# A nanobody against the chemotaxis protein CheW

The surface this nanobody covers on Carnobacterium CheW is a patch of hydrophobic side chains, drawn from several strands and a short helix, with lysines and the N-terminus at its rim. All structures and outcomes here are model predictions, and experiments might show something different.

Target: MEKFIVFTSNHQNFAIPITDVEKIIIMEQPTKIPDTSSYLLGAIPYDENLLPIIDLSERLFKQATAITATTKVIVAEWKTFKIGLVVDDVLSVSNFEEVQAEEA

Starting nanobody: QVQLQESGGGLVQAGGSLRLSCAASGSISRINAMGWYRQAPGKQRELLASITSDGSTEYADSVKDRFTISRDNAKNTVYLQINSLKPEDTAVYYCNSEVISDDYQLDLYWGQGTQVTVSS

This is the structural model for those sequences.
């Protein structure tokens, strides 16, 4: 048994295991980092570190996310790294069979 | 903002029982669900049990029949009764909460964890 956060990016649904998500926040204006890829929007202060902010739609579809006052950032942890994923909307928390979650 | 505090862990002999508690405080009116997870050394954190605001419960197959999740709404506290403990239940046990606002903002809060050590 495993829970997933279901979200949208570029009109498509995605899922991320809830155990990989630290929190969901509203988009802050990141500080731009020169000479980086278009999908790296910059970084924000987060805890005692910097959190890189990745435009998921730009990374996957080469289509920049339209930023609004309600644009969400999923703060995800993978092994030793934290990143902020810019997404269009967060829809729900869903359950999936444990076998499917392990294969993802 | 929600704060979670786990308690009730410790060292226990195999076959024993513990009752873990998770007290929630802060902006608790929008908590949609609370759950118990554990992480053993070298393993990923795993969901054990969850309880929604309407009282519905779910359990992982690995702990069914030995673990029971319950809630005391007056104390804003969720419990995990863990019975018939085995050495393989040794882990840090974490509480979490899922908060959903009116504008569909999901927030997640994790406690710091409580160690459960089961000796043979």
């Amino acid at each position: 048994m495993e829970k997933f956060i279901v979200f949208t990016s570029n009109h498509q649904n995605f899922a991320i295991p809830i155990t990989d998500v630290e929190k969901i926040i509203i988009m802050e204006q990141p500080t731009k980092i020169p000479d980086t890829s278009s999908y790296l929007l910059g970084a924000i202060p987060y805890d005692e570190n910097l959190l890189p902010i990745i435009d998921l739609s730009e990374r996957l579809f080469k289509q920049a996310t339209a930023i609004t006052a309600t644009t969400k950032v999923i703060v995800a942890e993978w092994k030793t790294f934290k990143i902020g994923l810019v997404v269009d909307d967060v829809l729900s928390v869903s359950n999936f069979e444990e076998v499917q979650a392990e294969e993802a | 903002q929600v704060q979670l505090q786990e308690s009730g862990g410790g060292l226990v002999q195999a076959g024993g029982s513990l009752r873990l508690s998770c007290a929630a405080s802060g902006s608790i009116s929008r908590i949609n669900a609370m759950g118990w997870y554990r992480q053993a050394p070298g393993k990923q954190r795993e969901l054990l049990a969850s309880i929604t605001s309407d009282g519905s419960t779910e359990y992982a197959d690995s702990v069914k029949d030995r673990f029971t999740i319950s809630r005391d709404n007056a104390k804003n506290t969720v419990y995990l009764q863990i019975n018939s403990l085995k050495p393989e239940d040794t882990a840090v046990y974490y509480c979490n909460s899922e908060v959903i606002s009116d504008d569909y903002q999901l927030d997640l809060y994790w406690g710091q964890g409580t160690q459960v050590t089961v000796s043979s």

Numbering runs sequentially along each chain, with no antibody scheme. The binder's CDR3 loop sets Leu106 and Leu108 on the patch and pairs Glu98 with the target's Lys3. Binder framework residues Tyr37, Arg45 and Leu47 cover the helix and N-terminus. Each variant is built on the best design so far, the working design.

## CDR3 and the hydrophobic patch

Once leucine replaces Glu98 and methionine replaces Leu108, the binder is predicted to bind more loosely. Glu98 forms a salt bridge that leucine cannot, and Leu108 rests on the target's Ile18 and Val21. The variant has no reliable pose, and either mutation could be responsible, so both are dropped.

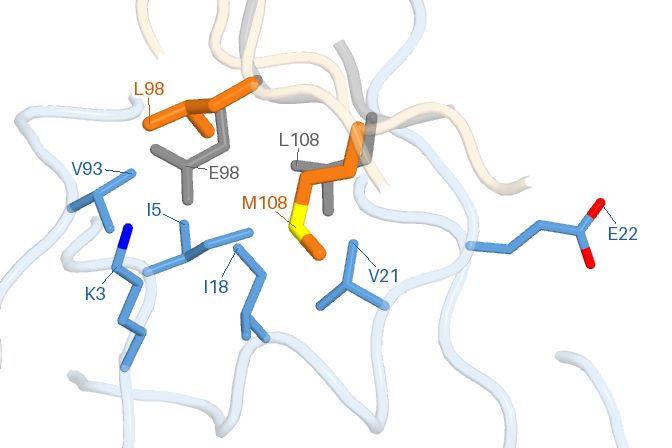
Leu98 and Met108, overlaid on the earlier pose near target Lys3, Ile18 and Val21, with old side chains gray, new ones orange and target residues blue. Throughout, dashed lines are the polar contacts of just the one model drawn; a bond that most other predictions lack is treated as absent in the text.

Here phenylalanine in place of Tyr104, with arginine in place of Leu108, lowers predicted binding. Tyr104 only grazes the target's Val90, whereas arginine would bring a charge to the greasy Ile18 and Val21, making it the likelier culprit. No convincing pose emerges, and the starting design stays.

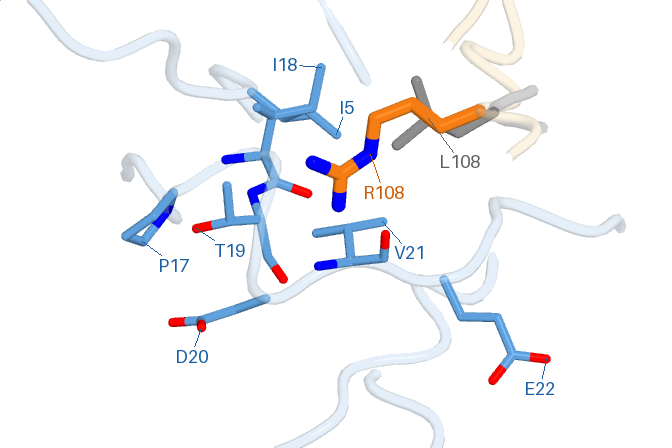
Arginine in place of Leu108, overlaid on the earlier pose beside target Ile18 and Val21.

A binder with tryptophan in place of Glu58 and methionine in place of Leu106 is a weaker predicted hit, and its pose is uncertain. Glu58, in CDR2, touches the target's Met1 and hydrogen-bonds to Asn95, while Leu106 sits among Ile5, Ile24, Val90 and Val93. Either the bulky ring or the more flexible methionine may fit poorly, and neither is kept.

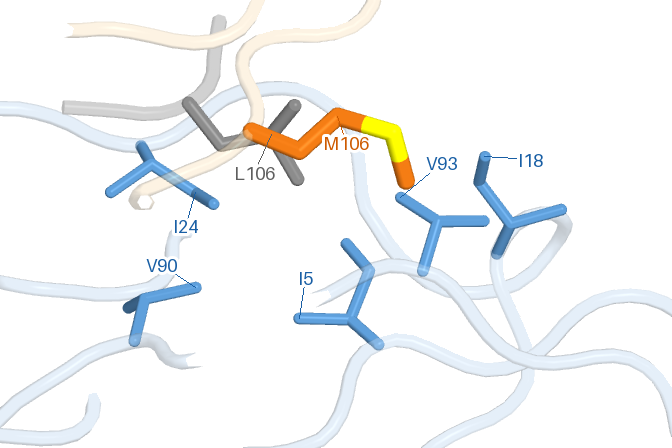
Methionine in place of Leu106, overlaid on the earlier pose among target Ile5, Ile24, Val90 and Val93.

## CDR2 and the rim

Aspartate in place of Glu58 yields a binder expected to grip about as firmly as the working design. The shorter acid still touches Met1 but loses the bond to Asn95, while the binder's Trp110 picks up the target's Thr19. The working design is unchanged.

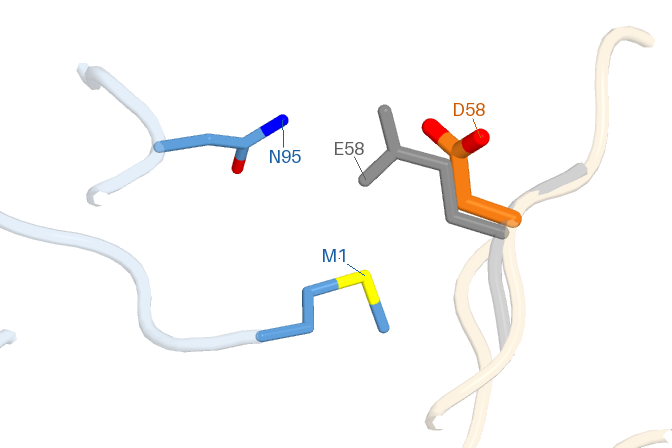
Aspartate in place of Glu58, with target Met1 and Asn95.

Predicted binding with aspartate in place of Glu58 and phenylalanine in place of Tyr104 improves. Asp58 holds both Met1 and Asn95, and Phe104, lacking tyrosine's hydroxyl, settles on the target's Val90 and Leu91. The binder's Asp107 gains a salt bridge to Lys23, and backbone hydrogen bonds link its Asp103 to Lys72 and Leu106 to Ile24, though some packing elsewhere is lost. Since aspartate alone changes little, phenylalanine probably matters, at least in this pairing. Both enter the working design.

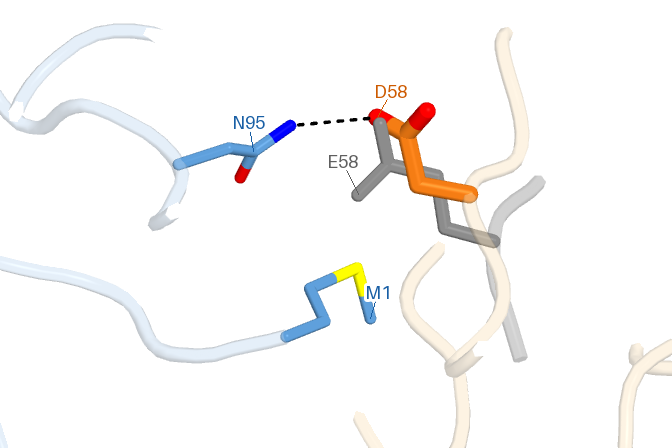
Aspartate in place of Glu58 in this variant, beside target Met1 and Asn95.

## The strand edge and its neighbors

With leucine in place of Asp58 and lysine in place of Leu108, the binder is modelled as binding far more loosely, with no dependable pose. Leucine cannot keep Asp58's hydrogen bond to Asn95. Lysine puts a charge where Leu108 lies on Ile18 and Val21 and pairs backbones with the target's Glu22. Both are discarded.

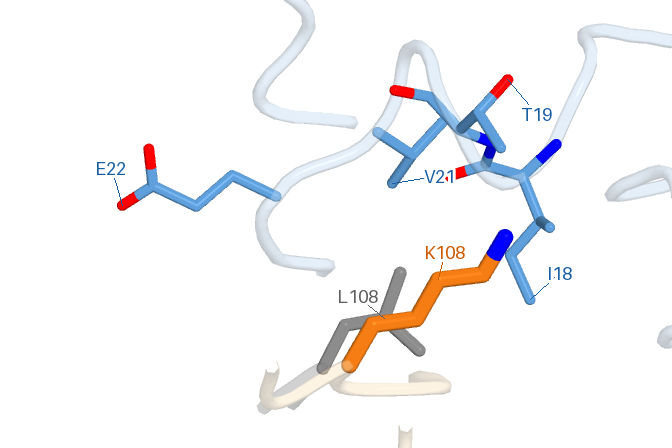
Lysine in place of Leu108, overlaid on the earlier pose near target Ile18, Val21 and Glu22.

Here serine in place of Asp103 and glutamate in place of Leu108 sharply lower predicted binding, and are set aside. The pose cannot be trusted. Position 103's bond to Lys72 involves backbone and might survive a swap, so suspicion falls on placing an acid against hydrophobic residues and near Glu22.

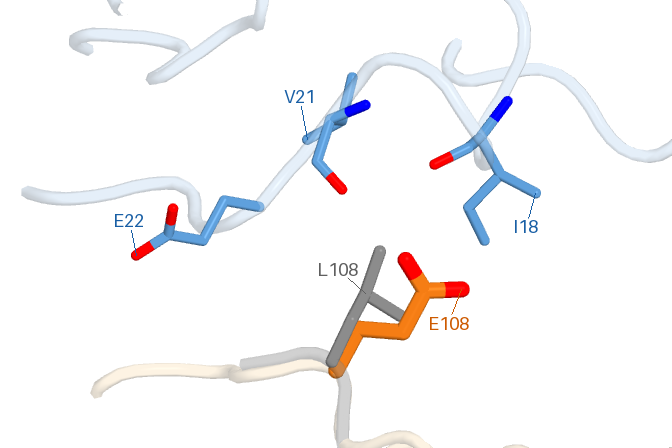
Glutamate in place of Leu108, overlaid on the earlier pose near target Ile18, Val21 and Glu22.

The binder with glutamate in place of Asp107 is a stronger predicted hit and becomes the working design. Surprisingly, the salt bridge to Lys23 disappears, and Glu107 makes no lasting contact. The pose shifts, giving up the backbone bonds to Lys72 and Ile24, while the binder's Tyr37, Arg45 and Glu98 gain contact with Ile18, Thr19 and Val93, respectively. Better overall seating may explain the gain, but the new side chain's contacts do not.

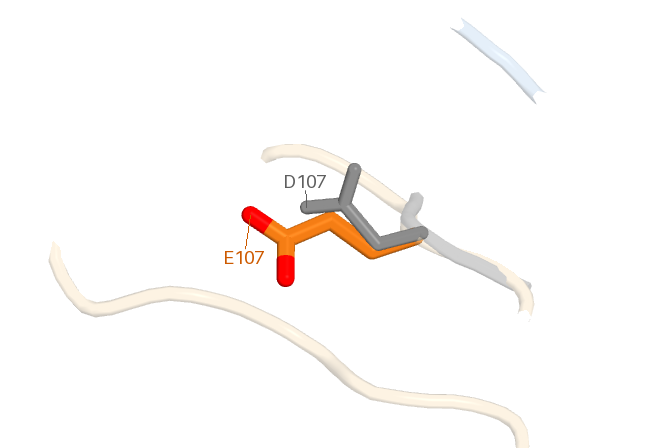
Glutamate in place of Asp107, with the old binder overlaid on the new pose and no target residue close enough to draw.

Serine in place of Arg30 and isoleucine in place of Leu108 yield a binder predicted to grip more firmly, and both are carried forward. Position 30, in CDR1, has no steady contact before or after. Ile108 keeps the target's Ile5, Ile18 and Val21, which leucine reaches in the shifted pose, but lets go of Ile24. Its branched shape may suit the strand pairing, though neither mutation is tested alone.

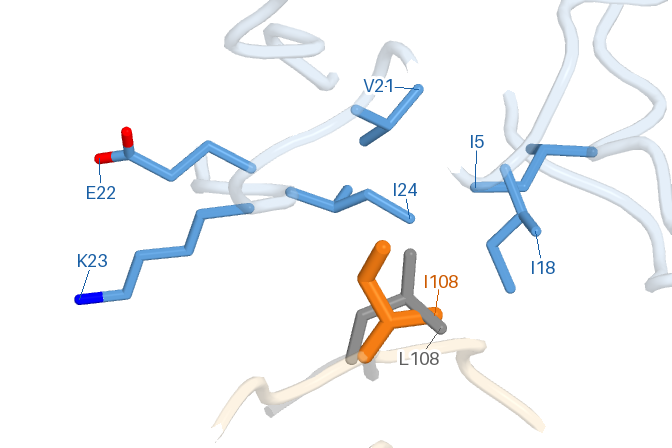
Isoleucine in place of Leu108, among target Ile5, Ile18, Val21 and Ile24.

Modelled binding with valine in place of Asp58 and asparagine in place of Ile108 worsens greatly, and no clear pose remains. Asp58 now touches only Met1, while Ile108 covers Ile5, Ile18 and Val21, a poor setting for a polar amide. Neither mutation is retained.

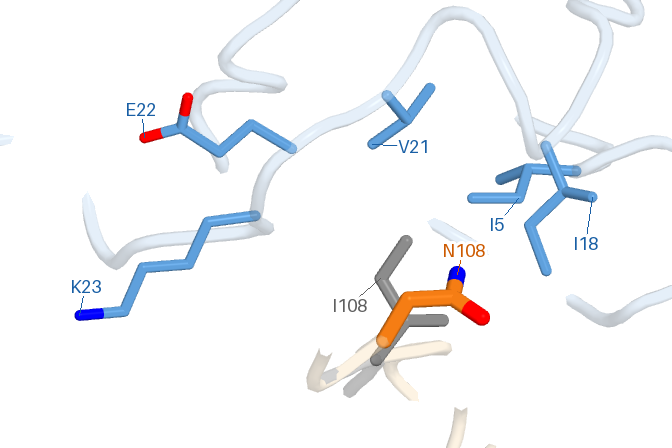
Asparagine in place of Ile108, overlaid on the earlier pose near target Ile5, Ile18 and Val21.

## Around the target's Lys3 and Val93

Once methionine alone replaces Glu98, the binder is expected to bind much more loosely, so glutamate stays. Glu98 pairs with Lys3 and leans on Val93. Methionine could supply the packing but not the charge, and the lack of a reliable pose suggests that the charge matters.

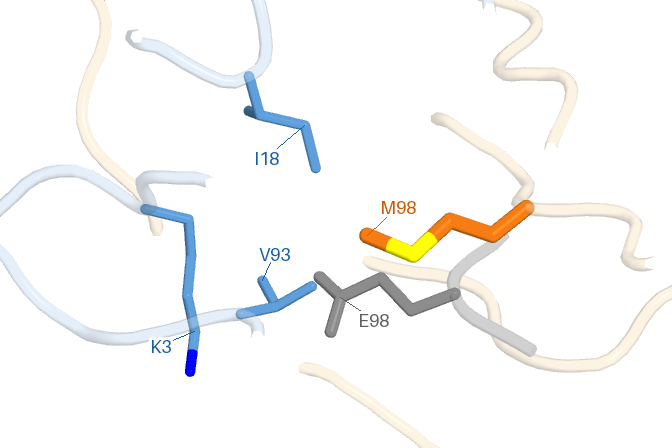
Methionine in place of Glu98, with target Lys3, Ile18 and Val93.

Here tyrosine in place of Asp58 and glutamine in place of Leu106 cut predicted binding steeply. Tyrosine adds bulk by Met1, and glutamine brings a polar group to where leucine nestles against Ile5, Val90, Ser92 and Val93. Either could account for the unresolved pose, and both are dropped.

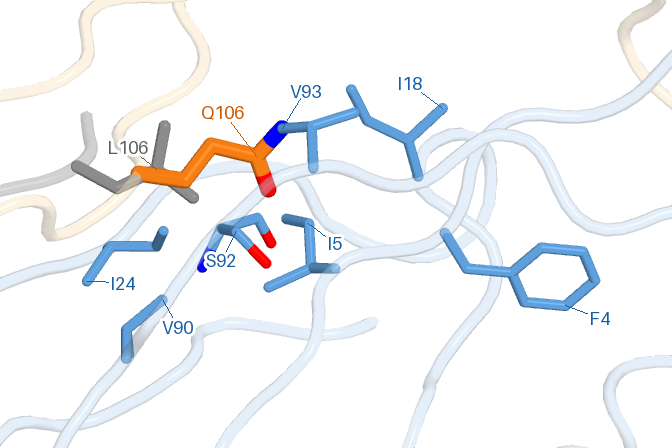
Glutamine in place of Leu106, overlaid on the earlier pose near target Ile5, Val90, Ser92 and Val93.

A binder with just leucine in place of Glu98 is a far weaker predicted hit, again without a credible pose. Like methionine, leucine would leave Lys3 without its partner, and a hydrophobic side chain near Val93 apparently cannot compensate. Glu98 remains.

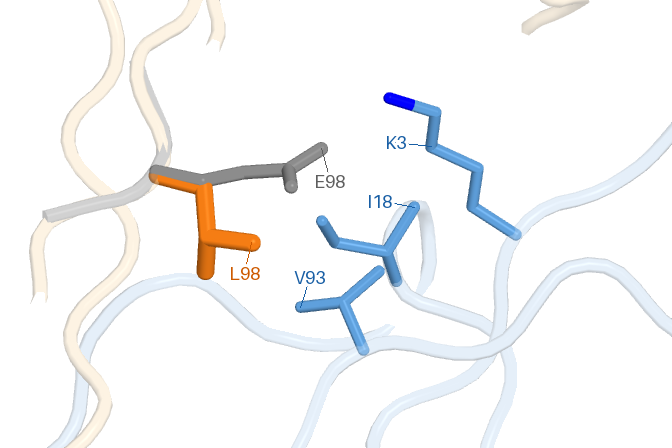
Leucine in place of Glu98, overlaid on the earlier pose near target Lys3, Ile18 and Val93.

## The contact with Ile5, Ile18 and Val21

Valine in place of Leu106 and arginine in place of Ile108 yield a binder predicted to grip far less firmly, with no settled pose. Valine may be too short to span Ile5, Val90 and Val93 as leucine does, and arginine again brings charge to the patch. The pair is discarded.

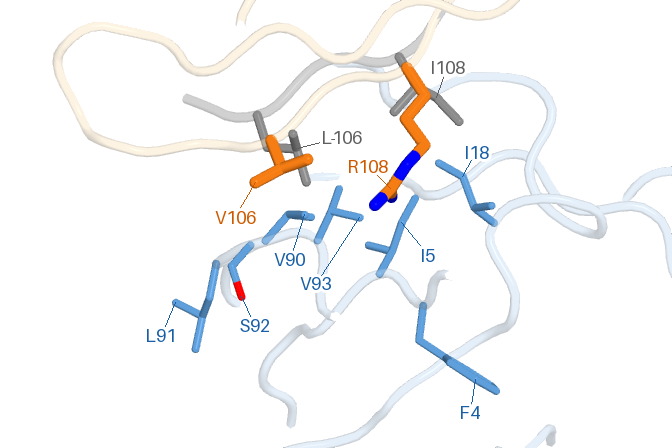
Val106 and Arg108, overlaid on the earlier pose near target Ile5, Ile18, Val90 and Val93.

Computed binding with asparagine in place of Ser50 and threonine in place of Ile108 worsens greatly, so neither is kept. Asn50, in CDR2, hydrogen-bonds to Lys3, which serine only brushes. Thr108 keeps Ile18 and bonds to the backbone of Val21 and Glu22, but loses the packing on Ile5 and Val21. The pose shifts, pulling the framework off Ile18 and Thr19 and bringing the binder's Asp61 near the target's like-charged Glu97. The added hydrogen bonds seem not to repay these costs.

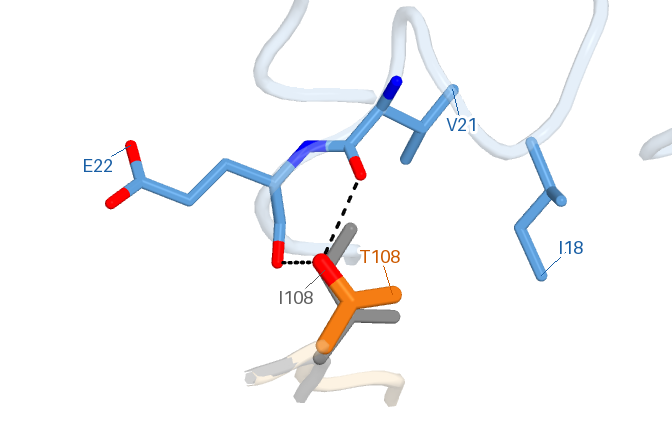
Threonine in place of Ile108 near target Ile18, Val21 and Glu22, with the old binder overlaid on the new pose.

With phenylalanine alone in place of Ile108, the binder is predicted to bind far more loosely, and isoleucine stays. No firm pose is found. The ring is hydrophobic but probably too large for the space that isoleucine fills between Ile5, Ile18 and Val21.

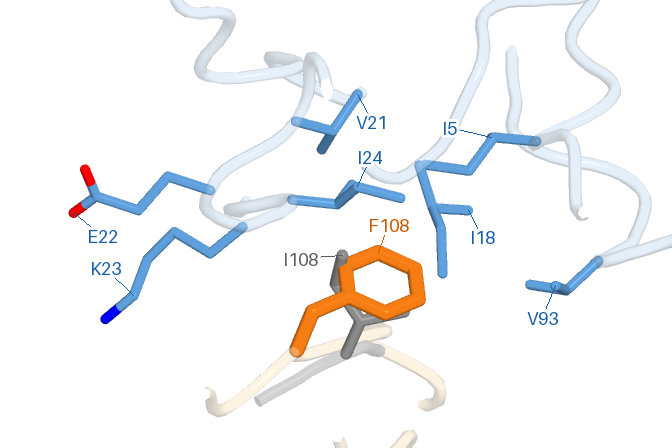
Phenylalanine in place of Ile108, among target Ile5, Ile18, Val21 and Ile24.

Here serine alone in place of Ile108 greatly lowers predicted binding and is also dropped. The pose is again uncertain. Small and polar, serine would presumably leave the same hydrophobic residues uncovered.

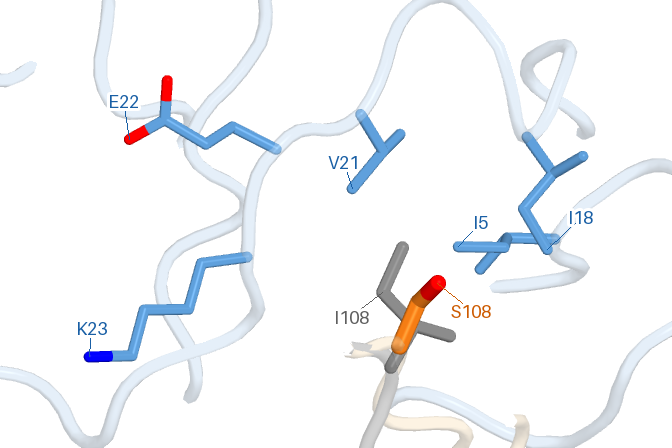
Serine in place of Ile108, overlaid on the earlier pose near target Ile5, Ile18 and Val21.

## What this surface wants

The best design overall carries Ser30, Asp58, Phe104, Glu107 and Ile108. It is predicted to bind far better than the start, with a confidently modelled interface.

Final nanobody: QVQLQESGGGLVQAGGSLRLSCAASGSISSINAMGWYRQAPGKQRELLASITSDGSTDYADSVKDRFTISRDNAKNTVYLQINSLKPEDTAVYYCNSEVISDDFQLEIYWGQGTQVTVSS

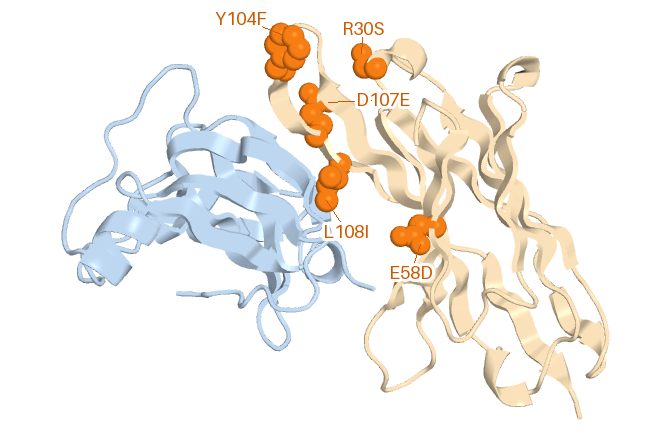
The final complex, with the target pale blue, the binder pale orange and side chains that differ from the start as orange spheres.

The predictions favor a medium-sized, branched hydrophobic residue at binder position 108, isoleucine or leucine, against the target's Ile5, Ile18 and Val21. They favor glutamate at 98, paired with Lys3, and leucine at 106, over Ile5, Val90 and Val93, although 106 is only ever changed alongside other positions. Around this core, the binder's Tyr37 and Arg45 cover the helix, Leu47 covers Met1 and Lys3, Gln105 hydrogen-bonds to Lys72, and Trp110 bonds to the backbone of Val21.

At the rim, the predictions accept either acid at 58, prefer phenylalanine at 104 when paired with Asp58, and prefer glutamate to aspartate at 107, even at the cost of a salt bridge. They argue against charged, polar or aromatic side chains at 108, and against trading the charge at 98 for hydrophobic packing.